Interviewer: The target is an SCP2 sterol-binding domain-containing protein from Deinococci, possibly just one domain of it, and the binder is an 81-residue minibinder.

The target sequence is MTAKELLLRMPEALDATAAGATSAVVQYEISEPVHHVLAGGELQALEGRASEPDLTVTIADTDLVELFHGRLNPMTAFMSGRLKVGGDIALAQRLVGFFDQEAMTSWAPEAEAAEASA

The starting design is NNFFNFSGGGKNFLGLMRLALIYVEIGLILKKVKSKEELEKEIKRVFKRQYPLLLRYFSPEIIEEQEKEAIKFFFKEFDKK

In silico complex, binder last:
């Protein structure tokens, strides 16, 4: 699954009850930029750039895929400048709580298979 | 559980993203602090504030370990100032 495909699929993992009335626009600066628009308990994933994002995430496509599969530690990515997050960091922390971890884990079967063989 | 492994990275994507965002916050604090003593105090304050959210993803032991790693990392970053 490509970085763009992962970001476009993230609405499937939204917990609408947890999101509540929160509004947010998140810009992802990957090779083909996309943005998320959260409003009214619904998340839209759109191609291109938002005019006034609340948050901007900058990361290479391959690094995003590696983060998602658990092969890149996000703290290491931040420390080396491979992951950059700008804007409303408190909002970013709230947004993390709006997604179903179990649903997102199912998108990375290769990492589970590697761990099982160990 | 094998799902979560800090030494080689883990599959707890959302928990790891919370930790990364804590590092982003500490990075902003680093620009303002004047001593390592002040930096350590601020790092501990951030981890204490985030503790209830981190417990959704990590054991208390892992959270304490990650706090120590953050202090170690940002002390090195402070020395580069």
């Amino acid at each position: 699954m490509t970085a763009k495909e992962l970001l476009l699929r993230m609405p499937e993992a939204l917990d609408a009850t947890a999101a509540g009335a929160t509004s947010a626009v998140v810009q992802y600066e990957i090779s083909e930029p996309v943005h998320h628009v959260l409003a009214g308990g619904e998340l839209q994933a759109l191609e291109g750039r938002a005019s006034e994002p609340d948050l901007t995430v900058t990361i290479a496509d391959t690094d995003l895929v590696e983060l998602f599969h658990g092969r890149l530690n996000p703290m290491t990515a931040f420390m080396s400048g491979r992951l950059k997050v700008g804007g409303d960091i408190a909002l970013a922390q709230r947004l993390v709580g709006f997604f179903d971890q179990e649903a997102m884990t199912s998108w990375a079967p290769e990492a589970e298979a590697a761990e099982a063989s160990a | 559980n094998n799902f979560f492994n800090f030494s080689g990275g883990g599959k707890n994507f959302l928990g790891l993203m919370r930790l990364a965002l804590i590092y982003v916050e500490i990075g902003l604090i680093l620009k303002k602090v004047k001593s390592k003593e002040e930096l350590e105090k601020e790092i501990k304050r951030v981890f204490k504030r985030q503790y209830p959210l981190l417990l959704r993803y990590f054991s208390p032991e892992i959270i304490e370990e990650q706090e120590k790693e953050a202090i170690k990392f940002f002390f090195k970053e402070f020395d580069k100032k």

What is the site like?

Designer: It is mostly helical, with some loop and strand, and the binder meets it chiefly through helix 2. All the structures and binding changes here are computed predictions, not experimental observations.

Interviewer: What happens with tyrosine in place of the binder's Phe73, which rests against target Met79 from helix 4?

Designer: That is predicted to be harmless, with no clear gain. Tyrosine keeps the ring and the Met79 contact, while binder Met17 picks up target Pro74. The starting design remains our working design.

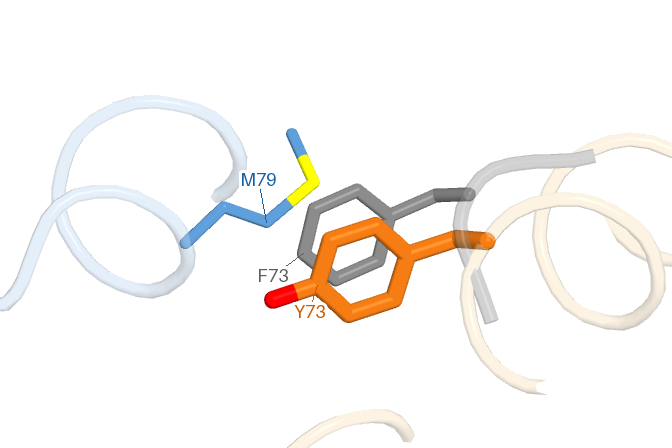
Tyrosine in place of binder Phe73 beside target Met79, with the old side chain gray, the new one orange and target residues blue. In every panel, a dashed line is a polar contact in that particular model; the text counts only contacts that most of the models share.

Interviewer: The next mutant has valine in place of both Leu16 and Leu21, tyrosine in place of Phe73 and histidine in place of Phe74. In that order, the old residues touch the target's Pro74; Val85, Ala92 and Gln93; Met79; and, faintly, Phe78.

Designer: The set is predicted to diminish binding, and no reliable pose emerges. The shorter valines may leave gaps, but no single substitution can be blamed.

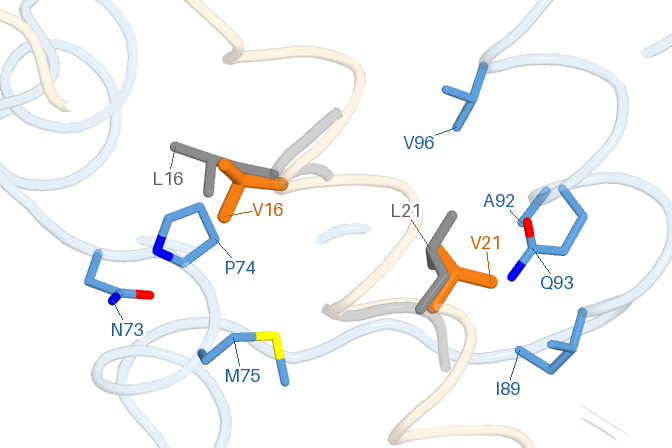
Valine in place of binder Leu16 and Leu21, near target Pro74, Ala92 and Gln93.

Interviewer: And leucine in place of binder Glu69, which has no lasting contact with the target?

Designer: Predicted binding is about the same. Leucine makes no lasting contact either, and the working design keeps glutamate.

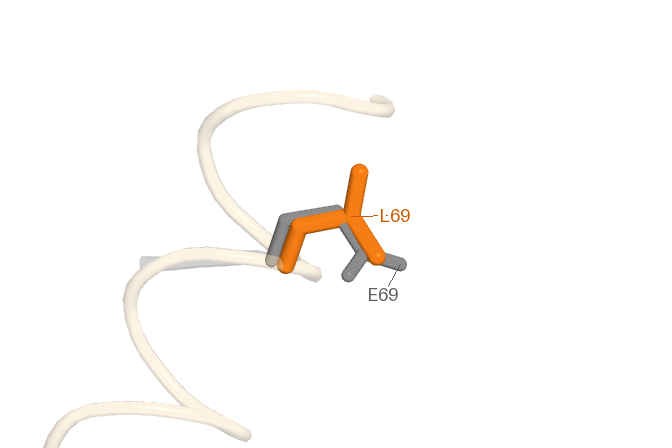
Leucine in place of binder Glu69, with no target residue close enough to draw.

Interviewer: Consider proline in place of Ala20, isoleucine in place of Val24, arginine in place of Lys44 and phenylalanine in place of Tyr57. On the target, Ala20 touches Pro74, Val24 touches Phe78, Val85 and Ile89, and Tyr57 grazes Val96, Gly97 and Gln101. Lys44 has no regular partner.

Designer: Together they are predicted to stabilize the complex, so this becomes the working design. The pose shifts. Pro20 adds target Met75 and Phe78, Ile24 keeps valine's partners, Phe57 settles against Gln101, and Arg44 stays uninvolved. Binder Met17 also reaches target Pro74 and Leu83. Fuller nonpolar packing may be the reason, though the credit belongs to the group.

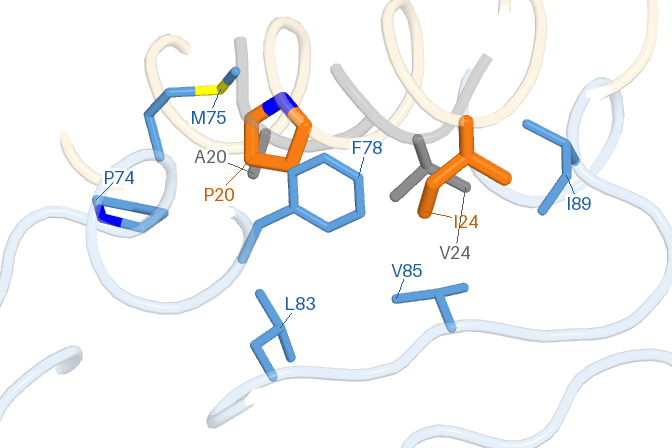
Proline in place of binder Ala20 and isoleucine in place of Val24, near target Pro74, Met75, Phe78, Val85 and Ile89.

Interviewer: What about arginine in place of Leu16, which lies against target Pro74?

Designer: It is computed to be highly unfavorable, leaving no dependable pose. A charged group is probably a poor partner for that nonpolar ring.

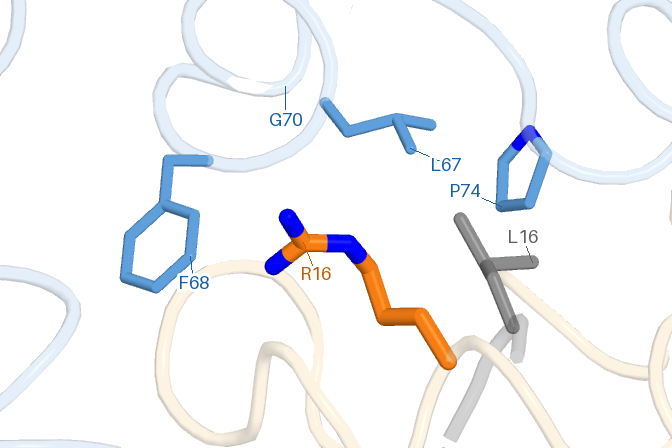
Arginine in place of binder Leu16, near target Leu67, Phe68, Gly70 and Pro74.

Interviewer: Lys11 only brushes target Gln101 and Thr105. How does glutamate in its place fare?

Designer: The substitution is predicted to be harmful. Glu11 finds no steady partner, binder Phe3 loses target Met75, and binder Phe57 loses Gln101. Repulsion from the target's nearby Glu112 is one possible cause.

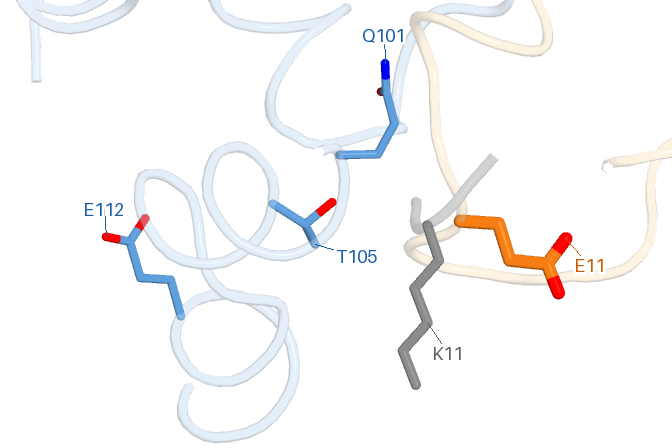
Glutamate in place of binder Lys11, near target Gln101, Thr105 and Glu112.

Interviewer: And isoleucine in place of Leu16, the neighbor of target Pro74?

Designer: This is predicted to diminish binding sharply, and the binder has no convincing placement. Isoleucine is as large and as greasy as leucine, but it branches next to the backbone and suits helices less well. With arginine also unfavorable, I infer that both shape and nonpolar character matter here.

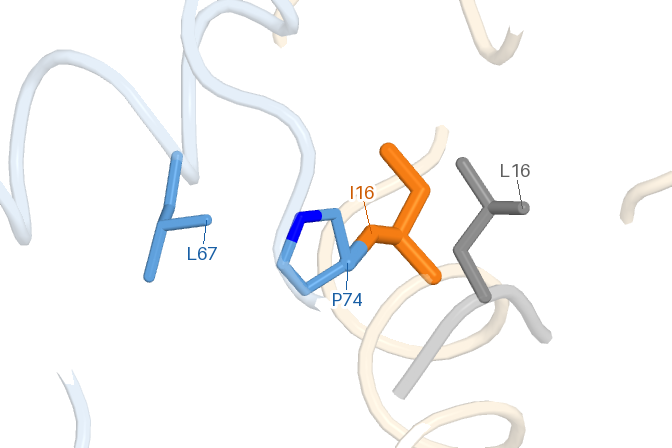
Isoleucine in place of binder Leu16, near target Leu67 and Pro74.

Interviewer: Take asparagine in place of Leu21, which now sits against target Val85, Ile89, Ala92 and Gln93.

Designer: It is predicted to destabilize the complex severely. There is no trustworthy pose to inspect, but a short polar amide would cover this largely hydrophobic patch poorly.

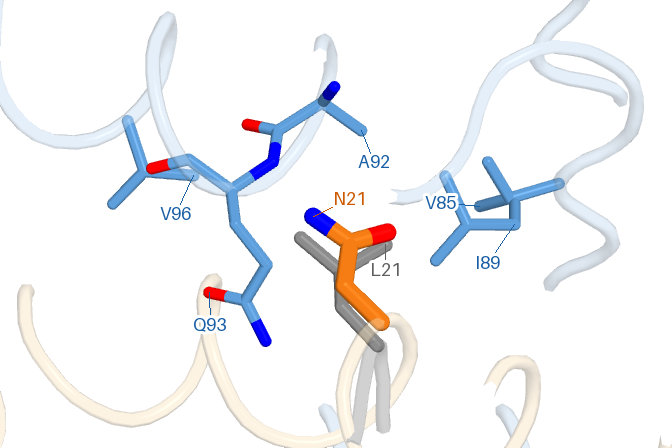
Asparagine in place of binder Leu21, with target Val85, Ile89, Ala92 and Gln93.

Interviewer: What does phenylalanine do in place of Leu14, whose target partners are Phe99, Gln101 and Met104?

Designer: That mutant is computed to be unfavorable. The ring keeps those partners and adds Val96, yet binder Phe57 comes off Gln101. The extra bulk may disturb the fit around it.

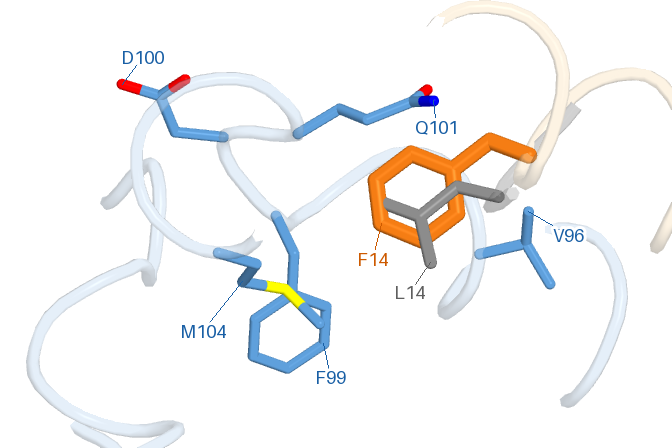
Phenylalanine in place of binder Leu14, among target Val96, Phe99, Gln101 and Met104.

Interviewer: And asparagine in place of Ile24, which nestles against target Phe78, Val85 and Ile89?

Designer: It is predicted to be very harmful, with no settled pose. Those hydrocarbon side chains offer an amide no hydrogen bonds, which likely makes burying it costly.

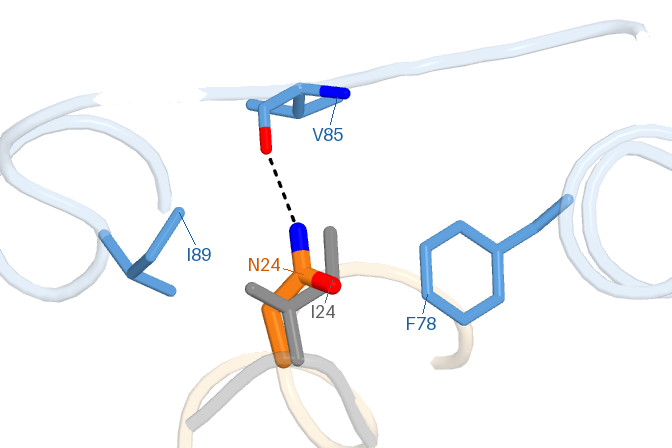
Asparagine in place of binder Ile24, near target Phe78, Val85 and Ile89.

Interviewer: How about lysine in place of Glu25, which just skims target Ile89?

Designer: This charge reversal is predicted to be neutral. Lys25 skims target Gln93 instead, and binder Arg18 loses hydrogen bonds to that residue. Binder Phe4 replaces Phe3 against target Met75. The working design is unchanged.

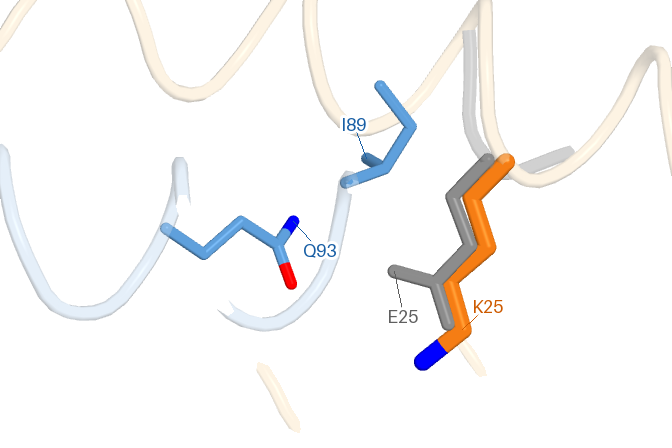
Lysine in place of binder Glu25, near target Ile89 and Gln93.

Interviewer: Now take tyrosine in place of Phe73 in the current working design, where the ring still touches target Met79.

Designer: Here it is predicted to be helpful, and it joins the working design. Tyr73 keeps Met79, while binder Phe3 loses target Met75, so the contacts don't explain the gain. The same substitution was neutral earlier, suggesting that its effect depends on the rest of the binder.

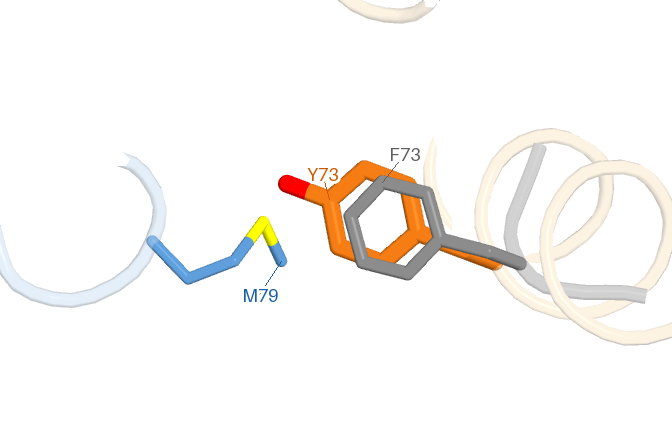
Tyrosine in place of binder Phe73, beside target Met79.

Interviewer: What follows from isoleucine in place of Pro20, which contacts target Pro74, Met75 and Phe78?

Designer: It is predicted to boost binding and is carried forward. The pose shifts, with Ile20 against target Leu67, Pro74 and Leu83. Binder Gly10 gains backbone hydrogen bonds to target Phe68, Gln101 and Thr105. Some contacts go: binder Asn12 with Gln101, Met17 with Pro74, and a backbone hydrogen bond from Arg18 to Gln93. Isoleucine probably fills the hydrophobic surface better, and it restores the backbone NH that proline denies a helix.

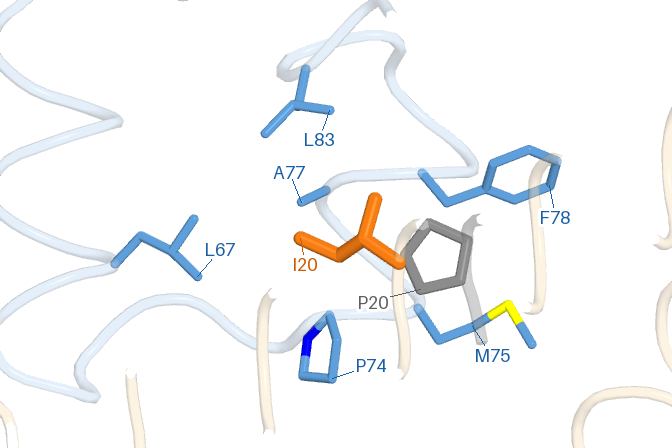
Isoleucine in place of binder Pro20, near target Leu67, Pro74, Met75, Phe78 and Leu83.

Interviewer: And arginine in place of Ser7, a loop residue with no consistent target contact?

Designer: Little change in binding is predicted, so serine stays. Arginine finds no lasting partner, and binder Gly10 loses its backbone bond to target Phe68.

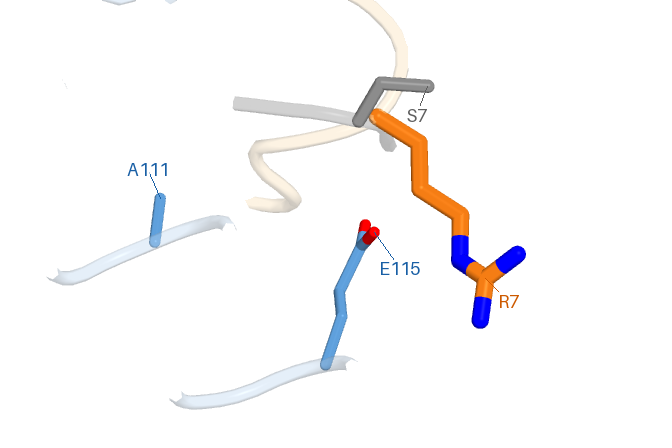
Arginine in place of binder Ser7, near target Ala111 and Glu115.

Interviewer: Another mutant has aspartate in place of Asn1, methionine in place of Phe13, tyrosine in place of Leu19 and phenylalanine in place of Ile24. Asn1 has no steady partner. On the target, Phe13 contacts Leu64, Leu67, Phe68 and Met104, and its backbone bonds to Gln101. Leu19 touches Pro74, and Ile24 touches Phe78, Val85 and Ile89.

Designer: The combination is predicted to destabilize the complex greatly, and no credible pose remains. Losing one well-embedded ring and adding two elsewhere could spoil the fit, but their effects can't be separated.

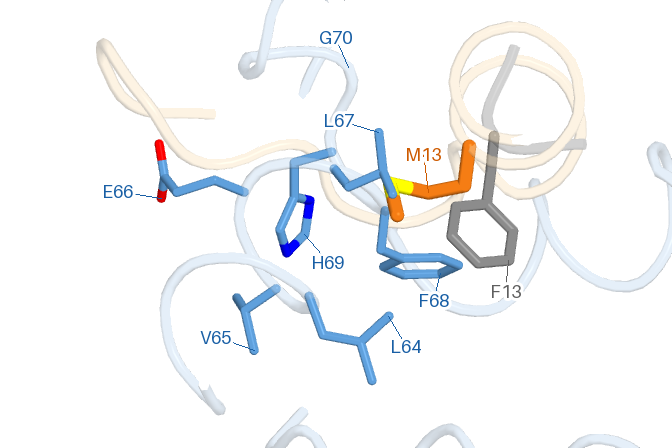
Methionine in place of binder Phe13, with target Leu64, Leu67 and Phe68.

Interviewer: Consider tyrosine in place of both Phe4 and Arg18, aspartate in place of Glu25 and histidine in place of Tyr73. On the target, Phe4 grazes Asn73, Arg18 touches Val96 and hydrogen-bonds to Gln93's backbone, Glu25 bonds to Gln93, and Tyr73 covers Phe78 and Met79.

Designer: These are computed to be strongly unfavorable together. Tyr4 has no steady contact, Tyr18 lies against Gln93 and Val96 without the hydrogen bond, Asp25 keeps its bond, and His73 retains only Met79. Binder Lys11 gains a backbone bond to Gln101 and Ile20 adds Met75 and Phe78, but Gly10 and Phe13 lose their bonds to Gln101, and Leu14 loses Val96. The lost hydrogen bonds may contribute, though no substitution is isolated.

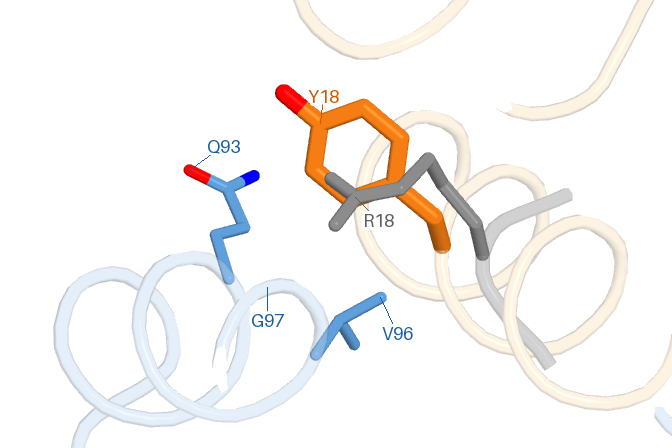
Tyrosine in place of binder Arg18, near target Gln93, Val96 and Gly97.

Interviewer: Which design comes out best?

Designer: The one carrying Ile20, Ile24, Arg44, Phe57 and Tyr73. It is predicted to bind far better than the start, with a confidently modelled interface.

Its sequence is NNFFNFSGGGKNFLGLMRLILIYIEIGLILKKVKSKEELEKEIRRVFKRQYPLLLRFFSPEIIEEQEKEAIKYFFKEFDKK

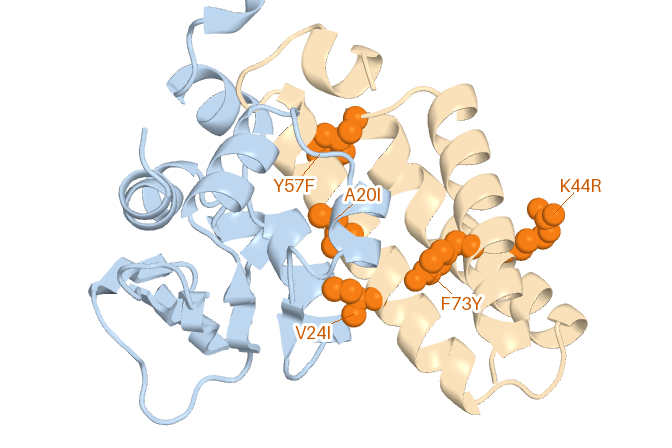
The whole final complex, target pale blue and binder pale orange, with side chains that differ from the start as orange spheres.

Interviewer: So what does this target want from a binder?

Designer: The predictions favor a closely fitted hydrophobic face on binder helix 2. Phe13 sits among target Leu64, Leu67, Phe68 and Met104. Leucines suit position 14 by target Phe99, position 16 by Pro74 and position 21 by Ala92. Isoleucines suit position 20 by target Leu67 and Leu83, and position 24 by Phe78, Val85 and Ile89.

Around that core, the binder's Tyr23, Tyr73 and Phe74 gather on target Phe78. The backbones of binder Gly10, Phe13 and Leu14 hydrogen-bond to target Gln101, while Arg18 and Glu25 bond to Gln93, although position 25 has tolerated lysine.

The predictions argue against arginine or isoleucine at binder position 16, a small polar residue at 21 or 24, a bulky ring at 14 and a negative charge at 11.